Scientist: A phenylalanine on one of the target's strands stands out, a greasy ring in a site rich in polar side chains. The target is a Phage-Barnase-EndoU-ColicinE5/D-RelE like nuclease 2 domain-containing protein from a Candidatus Aenigmatarchaeota archaeon, possibly just one domain of it.

Its sequence is: MHLFKDKFGRNIRLTEERLQHIITDHPELLKPTGKIEETLMFPSIVIKSEDDPYVWLYYRPYKVFTRQKSFLLVIVKISNGEGFAITAFFVKNLQKGEVVWKA

The starting antibody Fv is: VH: QVQLLQSGAELVRPGASVTLSCKASGYFSASDVIHWVKQTPVRGLDWIGAFEPISSRAASNQKVKGRAILTADKSSSTAYMELRSLTSEDSAVYYCTRGNLIRDDRVWGTGTTVTVSS VL: DVLMTQTPLSLPVSLGGQASISCRSSQSLTLSDGTTLLEWYLQKPGQSPKLLIYKGSNRFSGVPDRFSGSGSGTDFTLKISRVETEDLGVYYCFQSISPTKTFGGGTKLEIK

Folding the sequences together gives this model.
């Protein structure tokens, strides 16, 4: 079990099962725990998902292997002031939704 | 209770493509994952691939890599699998099944029989 | 790919008896915190597969307590006590630890 703080001071848990999912299904994200922690604490933008207001999308820019700038997206389900890290992977574009914080 | 309704039986020629659909009775959750599973009498259950609606990412078994295209339409709560360049070895029952990244949940579709006849 | 080997292929059993089905994986399915990424499914004749056991030993909602999953690492067992006619069908183990998910070859449970 990994426990991180997000930008808003909430506890975000990442289980070993979710970490295994990220490693196996998103292998381009090397050493994922460090980048996930950094993105949760120091995002460039945080969006509430258009489909579910309890799903929060944390974005942080990184320069990735392909030489294109991409965002690490960390997807979190918020419940009772705490969070559960669902997955993390690189994207080129932001999803639509309510911007709740921007650096 | 959410149910997964799959499209009807398909009879196709070798070399053709087929698109199978899998419709949920409710909305897909952001944390849902749609899996596709092939079944034949000889080999039993074979995992084909999975699609994550929230990320729009797909993964597939190497045995079908390049031939299987997995997608979903959130507005219609329908997942799709297109299988290209069909051979007689693709004759099977194909299931969709929905899992969830947070909940330990599993719902199976009714299955679609595909028959590839030469 | 992770190879999943089930034994036996066919398992005749008396009503009210016990059944034991083995599944062996070519790699460990157990994570560092003890979480085991192994599931058991039953497919009854003419039906879609149904989840029985997840994470190695947890019974899915509505599954009777006469079903039990055990094991860790590479060796797993599904046990069925007091077998009933509704338990007949093909049982599959399934791993989700690797990018390519795999099922075992199946075990057909039959009445003697």
């Amino acid at each position: 079990m990994h426990l991180f703080k997000d930008k808003f001071g909430r506890n975000i848990r990442l289980t070993e099962e979710r970490l295994q999912h990220i490693i196996t299904d998103h292998p381009e994200l090397l050493k994922p725990t460090g980048k996930i922690e950094e993105t949760l604490m120091f995002p460039s933008i945080v969006i509430k998902s258009e489909d579910d207001p309890y799903v929060w999308l944390y974005y942080r820019p990184y320069k990735v292997f392909t030489r294109q700038k991409s965002f690490l997206l960390v997807i979190v389900k918020i419940s009772n002031g705490e969070g559960f890290a669902i997955t993390a992977f690189f994207v080129k574009n932001l999803q639509k939704g309510e911007v709740v914080w921007k650096a | 209770q959410v149910q997964l309704l799959q499209s009807g039986a398909e009879l196709v020629r070798p070399g053709a493509s087929v698109t199978l659909s899998c419709k949920a009775s409710g909305y897909f959750s952001a944390s849902d994952v749609i899996h596709w599973v092939k079944q034949t009498p000889v080999r039993g259950l074979d995992w084909i691939g999975a699609f994550e609606p929230i990320s729009s990412r797909a993964a597939s078994n190497q045995k079908v890599k390049g031939r299987a295209i997995l997608t979903a339409d959130k507005s219609s709560s329908t997942a799709y699998m297109e299988l290209r360049s069909l051979t007689s070895e693709d004759s099977a029952v194909y299931y969709c099944t929905r899992g969830n990244l947070i909940r330990d949940d599993r719902v199976w579709g009714t299955g679609t029989t595909v028959t590839v006849s030469s | 790919d992770v190879l999943m080997t089930q034994t036996p292929l066919s398992l005749p059993v008396s009503l009210g008896g016990q059944a034991s089905i083995s599944c062996r994986s070519s790699q460990s399915l157990t994570l560092s915190d003890g979480t085991t990424l192994l599931e058991w499914y039953l497919q009854k004749p003419g039906q879609s597969p149904k989840l029985l056991i997840y994470k190695g030993s947890n019974r899915f909602s509505g599954v009777p307590d006469r079903f039990s999953g055990s094991g860790s690492g590479t060796d797993f067992t599904l046990k069925i006590s007091r077998v009933e006619t509704e338990d007949l069908g093909v049982y599959y183990c399934f791993q989700s630890i690797s990018p390519t998910k795999t099922f075992g070859g199946g075990t057909k449970l039959e009445i003697k």

Colleague: All the structures and outcomes here are computed, not measured, and real binding may differ. Numbering runs sequentially along each chain. Antibody residues are marked heavy or light, and the rest belong to the target.

That ring is Phe89, on strands that also carry Val55, Ile75 and Ile86. The heavy chain covers this side, and its framework Lys74 forms a salt bridge with target Asp51. The light chain meets the helical stretch from Glu16 to Thr24. Each mutant is compared with the reference, the best design so far.

Scientist: What happens with light S98W, in CDR-L3?

Colleague: It comes out behind in the prediction. Serine only grazes target Thr24, and the much larger tryptophan does no more. Next door, light Ile97 trades its backbone hydrogen bond to Gln20 for one to Thr24. The ring seems to add bulk without finding a partner.

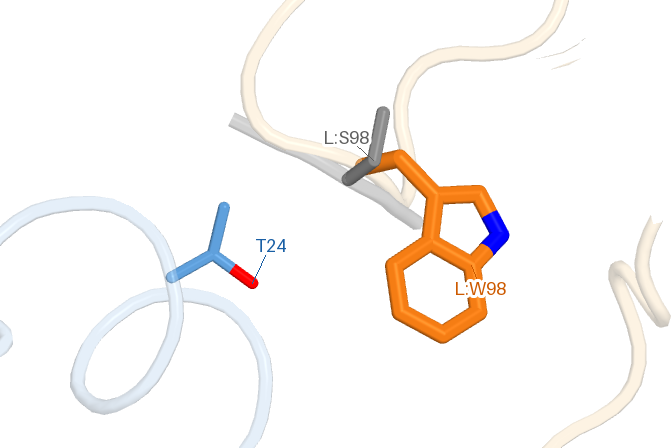
Light S98W near target Thr24, with the old side chain gray, the new one orange and the target's residues blue. The close-ups each come from a single predicted structure, whose polar contacts are dashed; the description keeps to bonds found in a majority of the models.

Scientist: And heavy S55M, in CDR-H2?

Colleague: That mutant falls far behind. Serine rests against target Phe89, but with methionine the model cannot place the antibody reliably, so there are no new contacts to interpret.

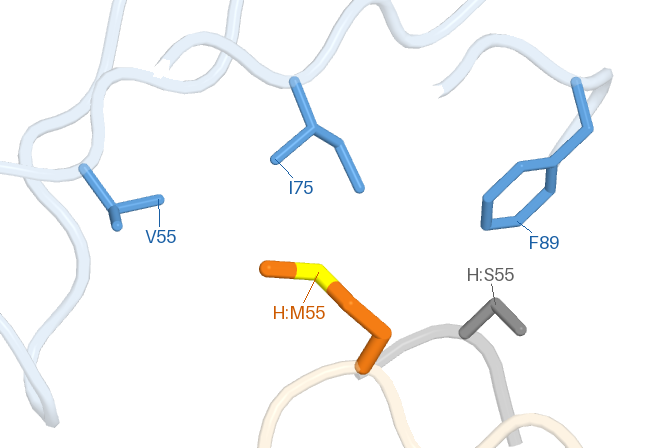
Heavy S55M with target Val55, Ile75 and Phe89.

Scientist: How about heavy R57A, in the same loop?

Colleague: The prediction puts it behind. Arginine lies against target His26 and forms a salt bridge with Glu28, while alanine hardly reaches the histidine. Light Ile97 also loses its hold on Gln20. A methyl group is probably too little to replace those interactions.

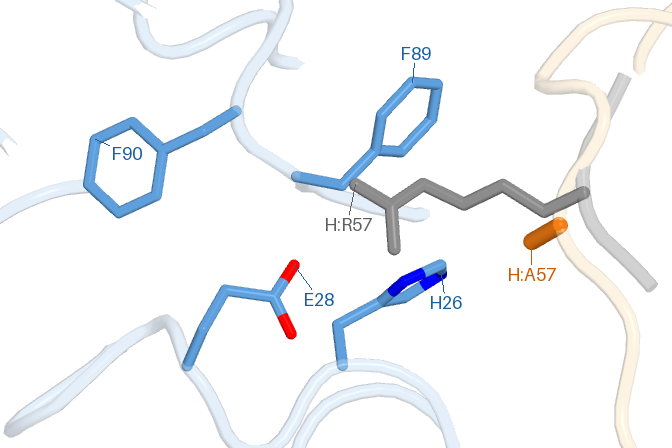
Heavy R57A with target His26, Glu28, Phe89 and Phe90.

Scientist: Suppose it's heavy R57N, together with light K101R in CDR-L3?

Colleague: The pair comes out ahead and becomes the reference. Heavy Asn57 gives up the Glu28 salt bridge but stays against His26 and hydrogen-bonds to the backbone of Asp25. Light Arg101 forms a salt bridge with Asp25, which lysine only brushed. Engaging that aspartate from both chains may be the gain, though neither edit can be credited alone.

Other contacts shift too. Heavy Ile54 reaches Phe89 and light Thr35 reaches Glu17, while the hydrogen bonds from heavy Glu52 to His21 and heavy Ile54 to Gln95 disappear.

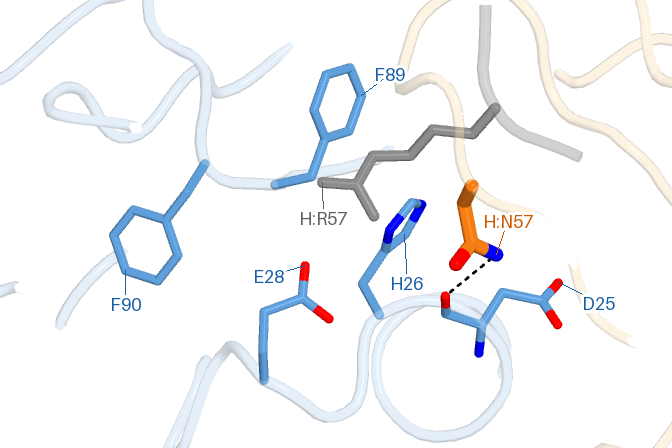
Heavy R57N with target Asp25, His26, Glu28, Phe89 and Phe90.

Scientist: What does heavy A30S do, in CDR-H1?

Colleague: It moves ahead in the prediction and is carried forward. Alanine merely skims target Asp51, whereas serine's hydroxyl can donate a hydrogen bond to the carboxylate. That bond appears with no other change in contacts, so it is the likely reason.

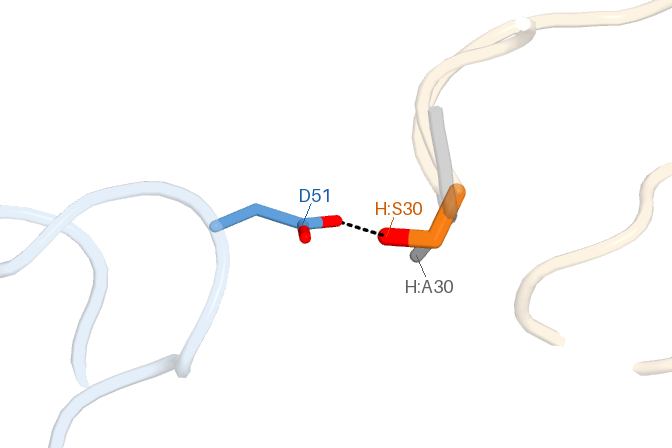
Heavy A30S beside target Asp51.

Scientist: Then what about heavy S30T with heavy E52I, in CDR-H2?

Colleague: Together they land far behind. Heavy Thr30 keeps the Asp51 bond and reaches Ile75, while heavy Ile54 loses that isoleucine. Heavy Glu52 sits uncomfortably near the like charge of Asp25, but it also hydrogen-bonds to His26 in the reference. Isoleucine removes both features and sets a greasy group against the aspartate. That may cost more than it relieves, even with new hydrogen bonds from heavy Asn57, but the two edits aren't separated.

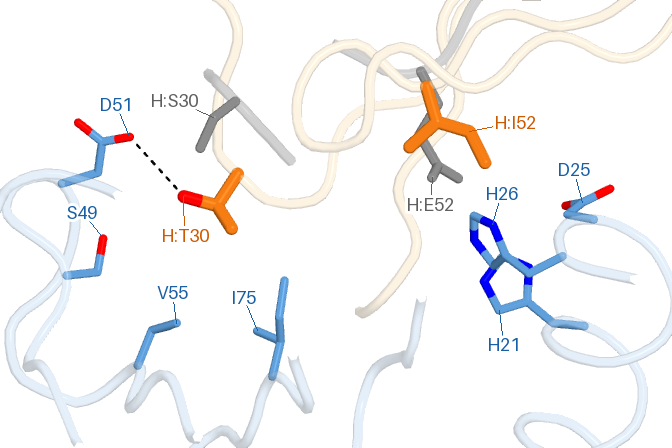
Heavy E52I and S30T with target His21, Asp25, His26, Ser49, Asp51, Val55 and Ile75.

Scientist: How does heavy I54V fare alongside light T35Y, in CDR-L1?

Colleague: This one trails the reference. Heavy Ile54 spans target Ile75 and Phe89, and valine, a carbon shorter, keeps only Phe89. Light Tyr35 meets Glu17 just as threonine does, while light Leu31 slips off Glu16. Lost packing on either side could explain it.

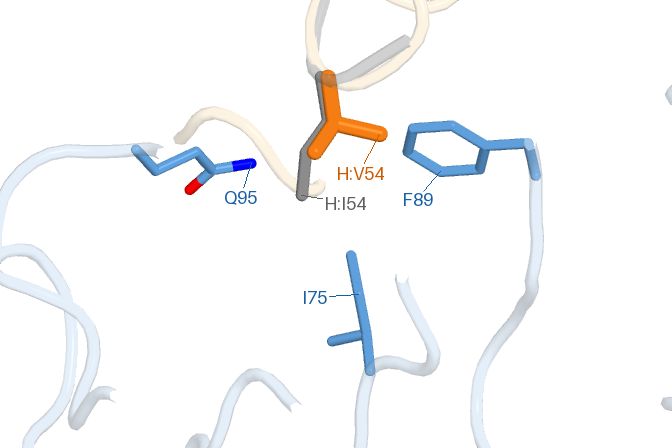
Heavy I54V with target Ile75, Phe89 and Gln95.

Scientist: And heavy I54N with light S32N, also in CDR-L1?

Colleague: They come out far behind in the prediction. Heavy Asn54 hydrogen-bonds to Gln95 but abandons Ile75 and Phe89. Light Asn32, like the serine, is only at the fringe of Glu16. I suspect an amide is a poor substitute for a hydrophobic side chain over those strands, although the light edit may contribute.

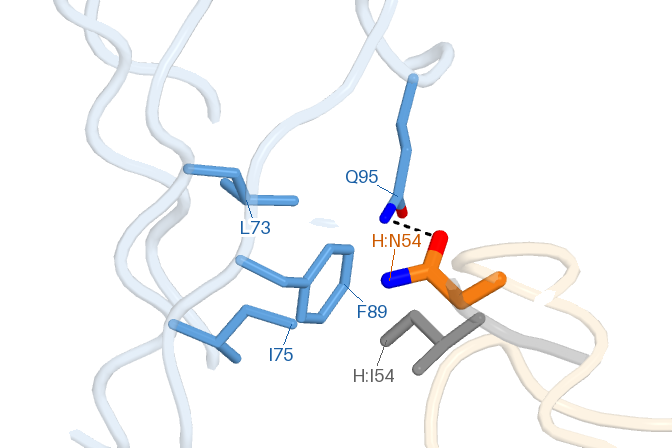
Heavy I54N with target Leu73, Ile75, Phe89 and Gln95.

Scientist: What comes of light D33K plus light I97V?

Colleague: The prediction places that mutant far behind. In CDR-L1, light Lys33 stays against Glu16 and adds a backbone hydrogen bond to it. Light Gly34 and Thr35 bond to it too, but light Leu31 leaves Glu17. Light Val97 keeps its backbone bonds to Gln20 and Thr24 while losing isoleucine's packing against Gln20. The extra hydrogen bonds apparently don't make up for the lost packing.

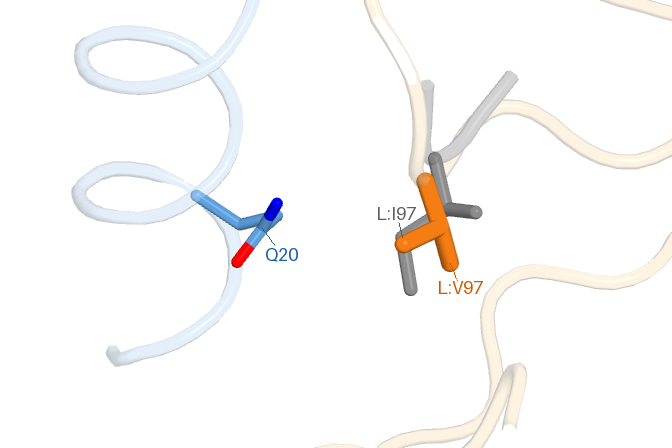
Light I97V beside target Gln20.

Scientist: What about heavy S31F, in CDR-H1, with heavy I102V, in CDR-H3?

Colleague: That combination pulls ahead and is the new reference. Serine has no consistent partner, whereas heavy Phe31 settles onto target Val55, Ile75 and Ile86. Heavy Val102 touches Ile86 as the isoleucine does. Covering that hydrophobic patch with a ring is the plausible gain, though no mutant isolates it.

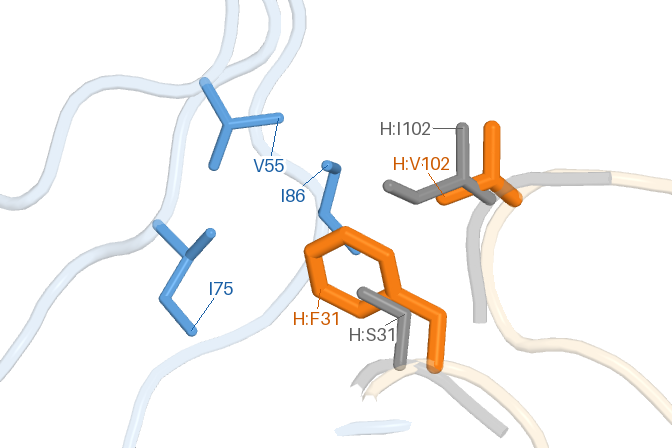
Heavy S31F and I102V with target Val55, Ile75 and Ile86.

Scientist: And light D33K by itself?

Colleague: It comes out behind. Replacing an acid beside target Glu16 with a base sounds attractive, but lysine forms no salt bridge, only a backbone hydrogen bond alongside the existing packing. Farther off, heavy Phe31 loses Ile86 and touches Asp51, and heavy Leu101 loses the backbone bond it makes to Arg18 in the reference. The edit may disturb the overall fit.

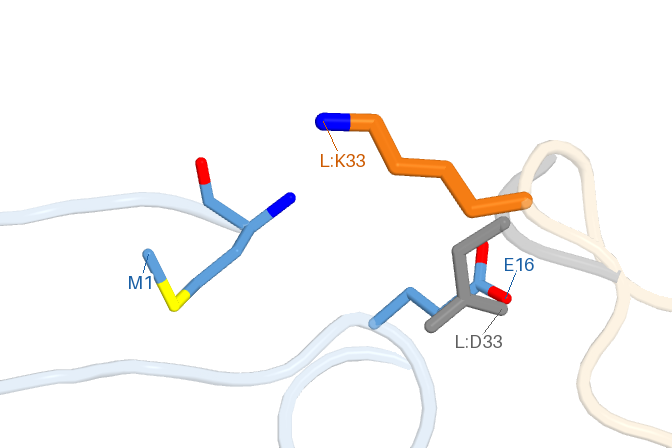
Light D33K with target Met1 and Glu16.

Scientist: How does heavy S55M do on this reference?

Colleague: Far behind, as before. This time methionine has a defined place, against Ile75 and Phe89, but heavy Ile54 loses those very residues, and heavy Glu52 loses its His26 bond. The longer side chain seems to displace its neighbour instead of covering fresh surface.

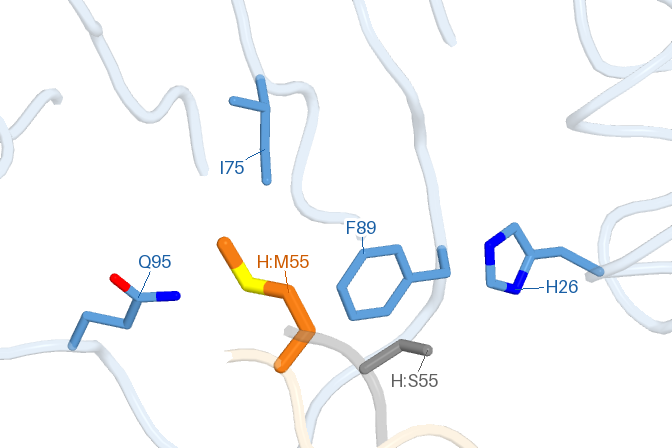
Heavy S55M with target His26, Ile75, Phe89 and Gln95.

Scientist: What of heavy L101F, in CDR-H3, combined with light I97T?

Colleague: The mutant drops far behind in the prediction. Heavy Phe101 contacts Arg18, Phe84 and Ile86 but lacks leucine's backbone bond to Arg18. Around it, heavy Val102 loses Ile86, heavy Phe31 loses Ile75 and heavy Ile54 loses Phe89. Light Thr97 keeps its backbone bonds without packing against Gln20. Crowding by the ring, the smaller light residue, or both could be responsible.

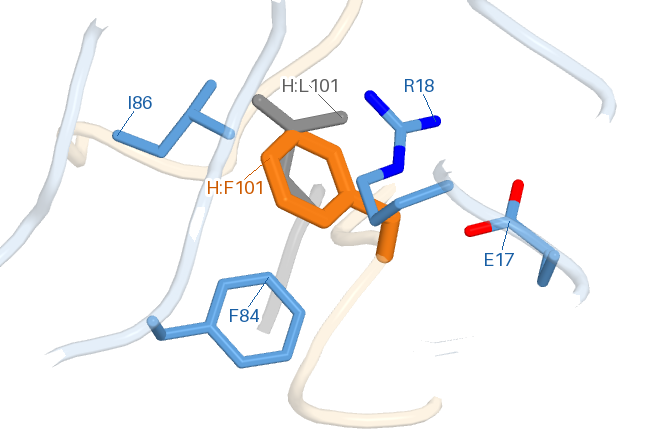
Heavy L101F with target Glu17, Arg18, Phe84 and Ile86, the old binder laid onto the new pose.

Scientist: Where do heavy I54L and S55G end up together?

Colleague: A long way behind the reference. Heavy Leu54 keeps Ile75 and Phe89 and adds Leu73 and Gln95, while heavy Gly55 scarcely meets Phe89 and Val91. The bonds from heavy Asn57 to Asp25 and heavy Leu101 to Arg18 are lost, as is light Leu31's contact with Glu16. Glycine may loosen the loop, or leucine's different branching may shift it.

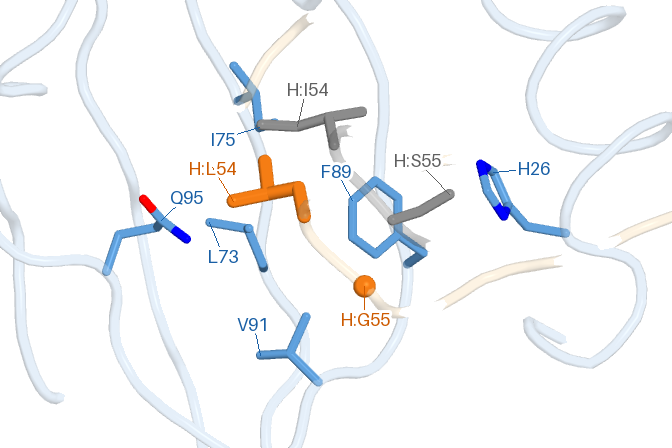
Heavy I54L and S55G with target His26, Leu73, Ile75, Phe89, Val91 and Gln95.

Scientist: And heavy S55V paired with light I97L?

Colleague: These come out far behind. Heavy Val55 keeps Phe89 and extends to His26, while heavy Asn57 loses both His26 and its Asp25 bond, which suggests competition for space. Heavy Phe31 also leaves Ile86. Light Leu97 still lies against Gln20 and bonds to Thr24, but its backbone bond to Gln20 is gone, so either edit may be costly.

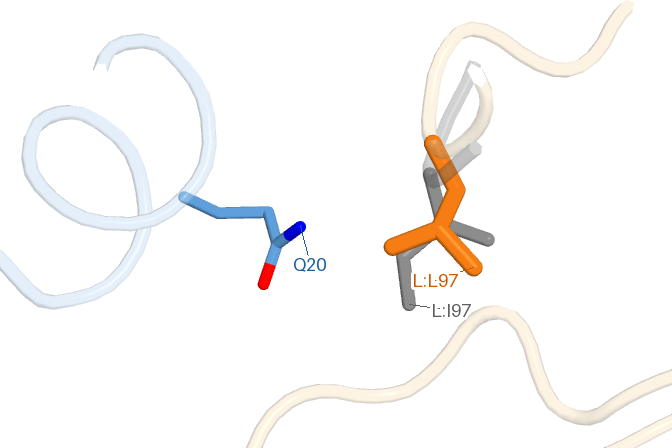
Light I97L beside target Gln20.

Scientist: What does the prediction make of heavy S55F with light D33G?

Colleague: It puts them far behind. Heavy Phe55 spreads over Leu73, Ile75, Phe89 and Gln95, yet heavy Ile54 loses Ile75 and heavy Glu52 loses its His26 bond, much as with methionine. Light Gly33 gives up most of aspartate's contact with Glu16. The ring probably gains at its neighbours' expense, though the glycine may share the blame.

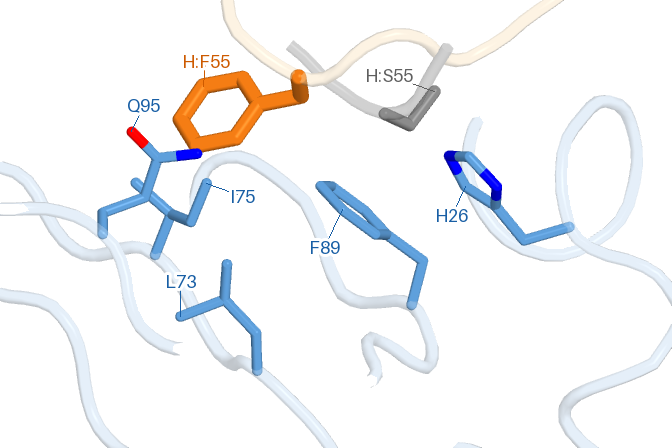
Heavy S55F with target His26, Leu73, Ile75, Phe89 and Gln95.

Scientist: How about heavy L101P?

Colleague: Proline leaves the design far behind. It touches Ile86, but the backbone hydrogen bond to Arg18 is missing. Proline has no amide hydrogen and restricts the backbone, so it may keep CDR-H3 from taking the shape that bond needs. Heavy Glu52 is no longer close to Asp25, but that doesn't rescue it.

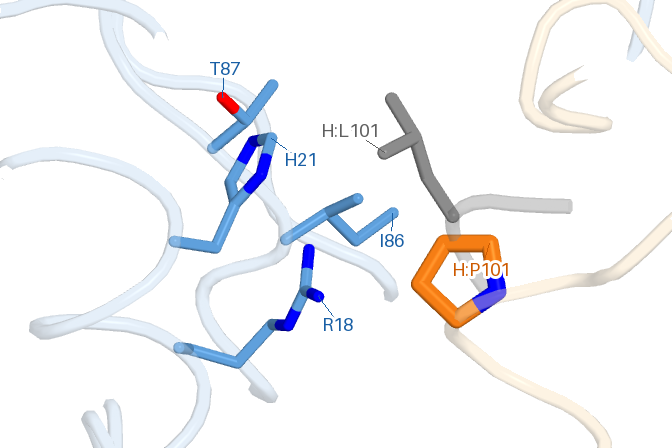
Heavy L101P with target Arg18, His21, Ile86 and Thr87.

Scientist: And heavy N57F?

Colleague: It comes out behind in the prediction. The ring lies against Asp25 and His26 but cannot replace asparagine's hydrogen bond to the Asp25 backbone. Heavy Phe31 shifts from Ile86 toward Ser49 and Asp51, and heavy Leu101 loses its Arg18 bond. As with alanine, a nonpolar side chain seems ill suited here.

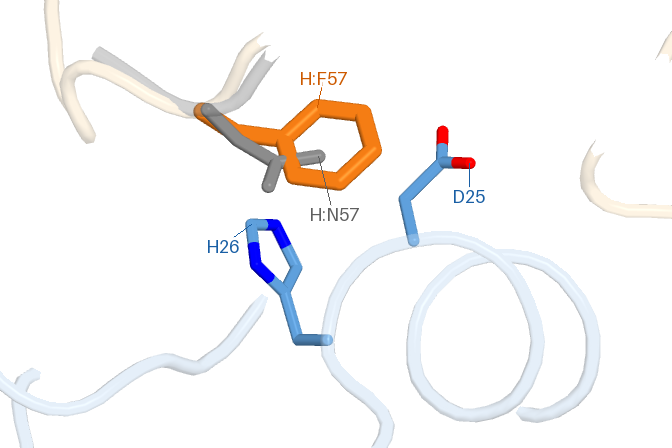
Heavy N57F with target Asp25 and His26.

Scientist: So which design is best overall?

Colleague: The one carrying heavy A30S, S31F, R57N and I102V with light K101R. It comes out far ahead of the start, with a confidently predicted interface.

Its sequence is: VH: QVQLLQSGAELVRPGASVTLSCKASGYFSSFDVIHWVKQTPVRGLDWIGAFEPISSNAASNQKVKGRAILTADKSSSTAYMELRSLTSEDSAVYYCTRGNLVRDDRVWGTGTTVTVSS VL: DVLMTQTPLSLPVSLGGQASISCRSSQSLTLSDGTTLLEWYLQKPGQSPKLLIYKGSNRFSGVPDRFSGSGSGTDFTLKISRVETEDLGVYYCFQSISPTRTFGGGTKLEIK

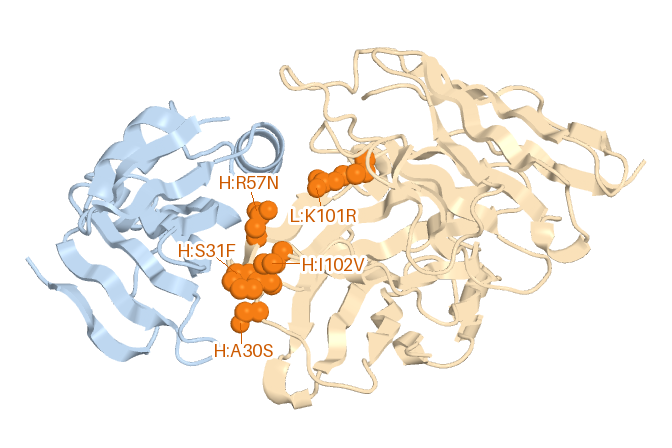
The whole final complex, with the target pale blue, the binder pale orange and side chains that differ from the start as orange spheres.

Scientist: What does this target want from a binder?

Colleague: The predictions favor hydrophobic cover on the strands: an aromatic ring at heavy 31 over Val55, Ile75 and Ile86, isoleucine at heavy 54 across Ile75 and Phe89, and an aliphatic residue at heavy 102 on Ile86. Heavy 55 does best as a small serine.

Around that patch they favor polar partners. Heavy Ser30 and Lys74 meet Asp51, heavy Asn57 and light Arg101 meet Asp25, and heavy Glu52 bonds to His26. Along the helix, they favor keeping heavy Leu101's backbone bond to Arg18, light Ile97 on Gln20, and light Leu31 and Asp33 by Glu16. Several of these preferences rest on paired edits and are less certain.

The predictions disfavor bulk at heavy 55, nonpolar residues at heavy 57, proline at heavy 101, tryptophan at light 98 and lysine at light 33. Above all, they warn against a new contact that costs a neighbour the one it already has.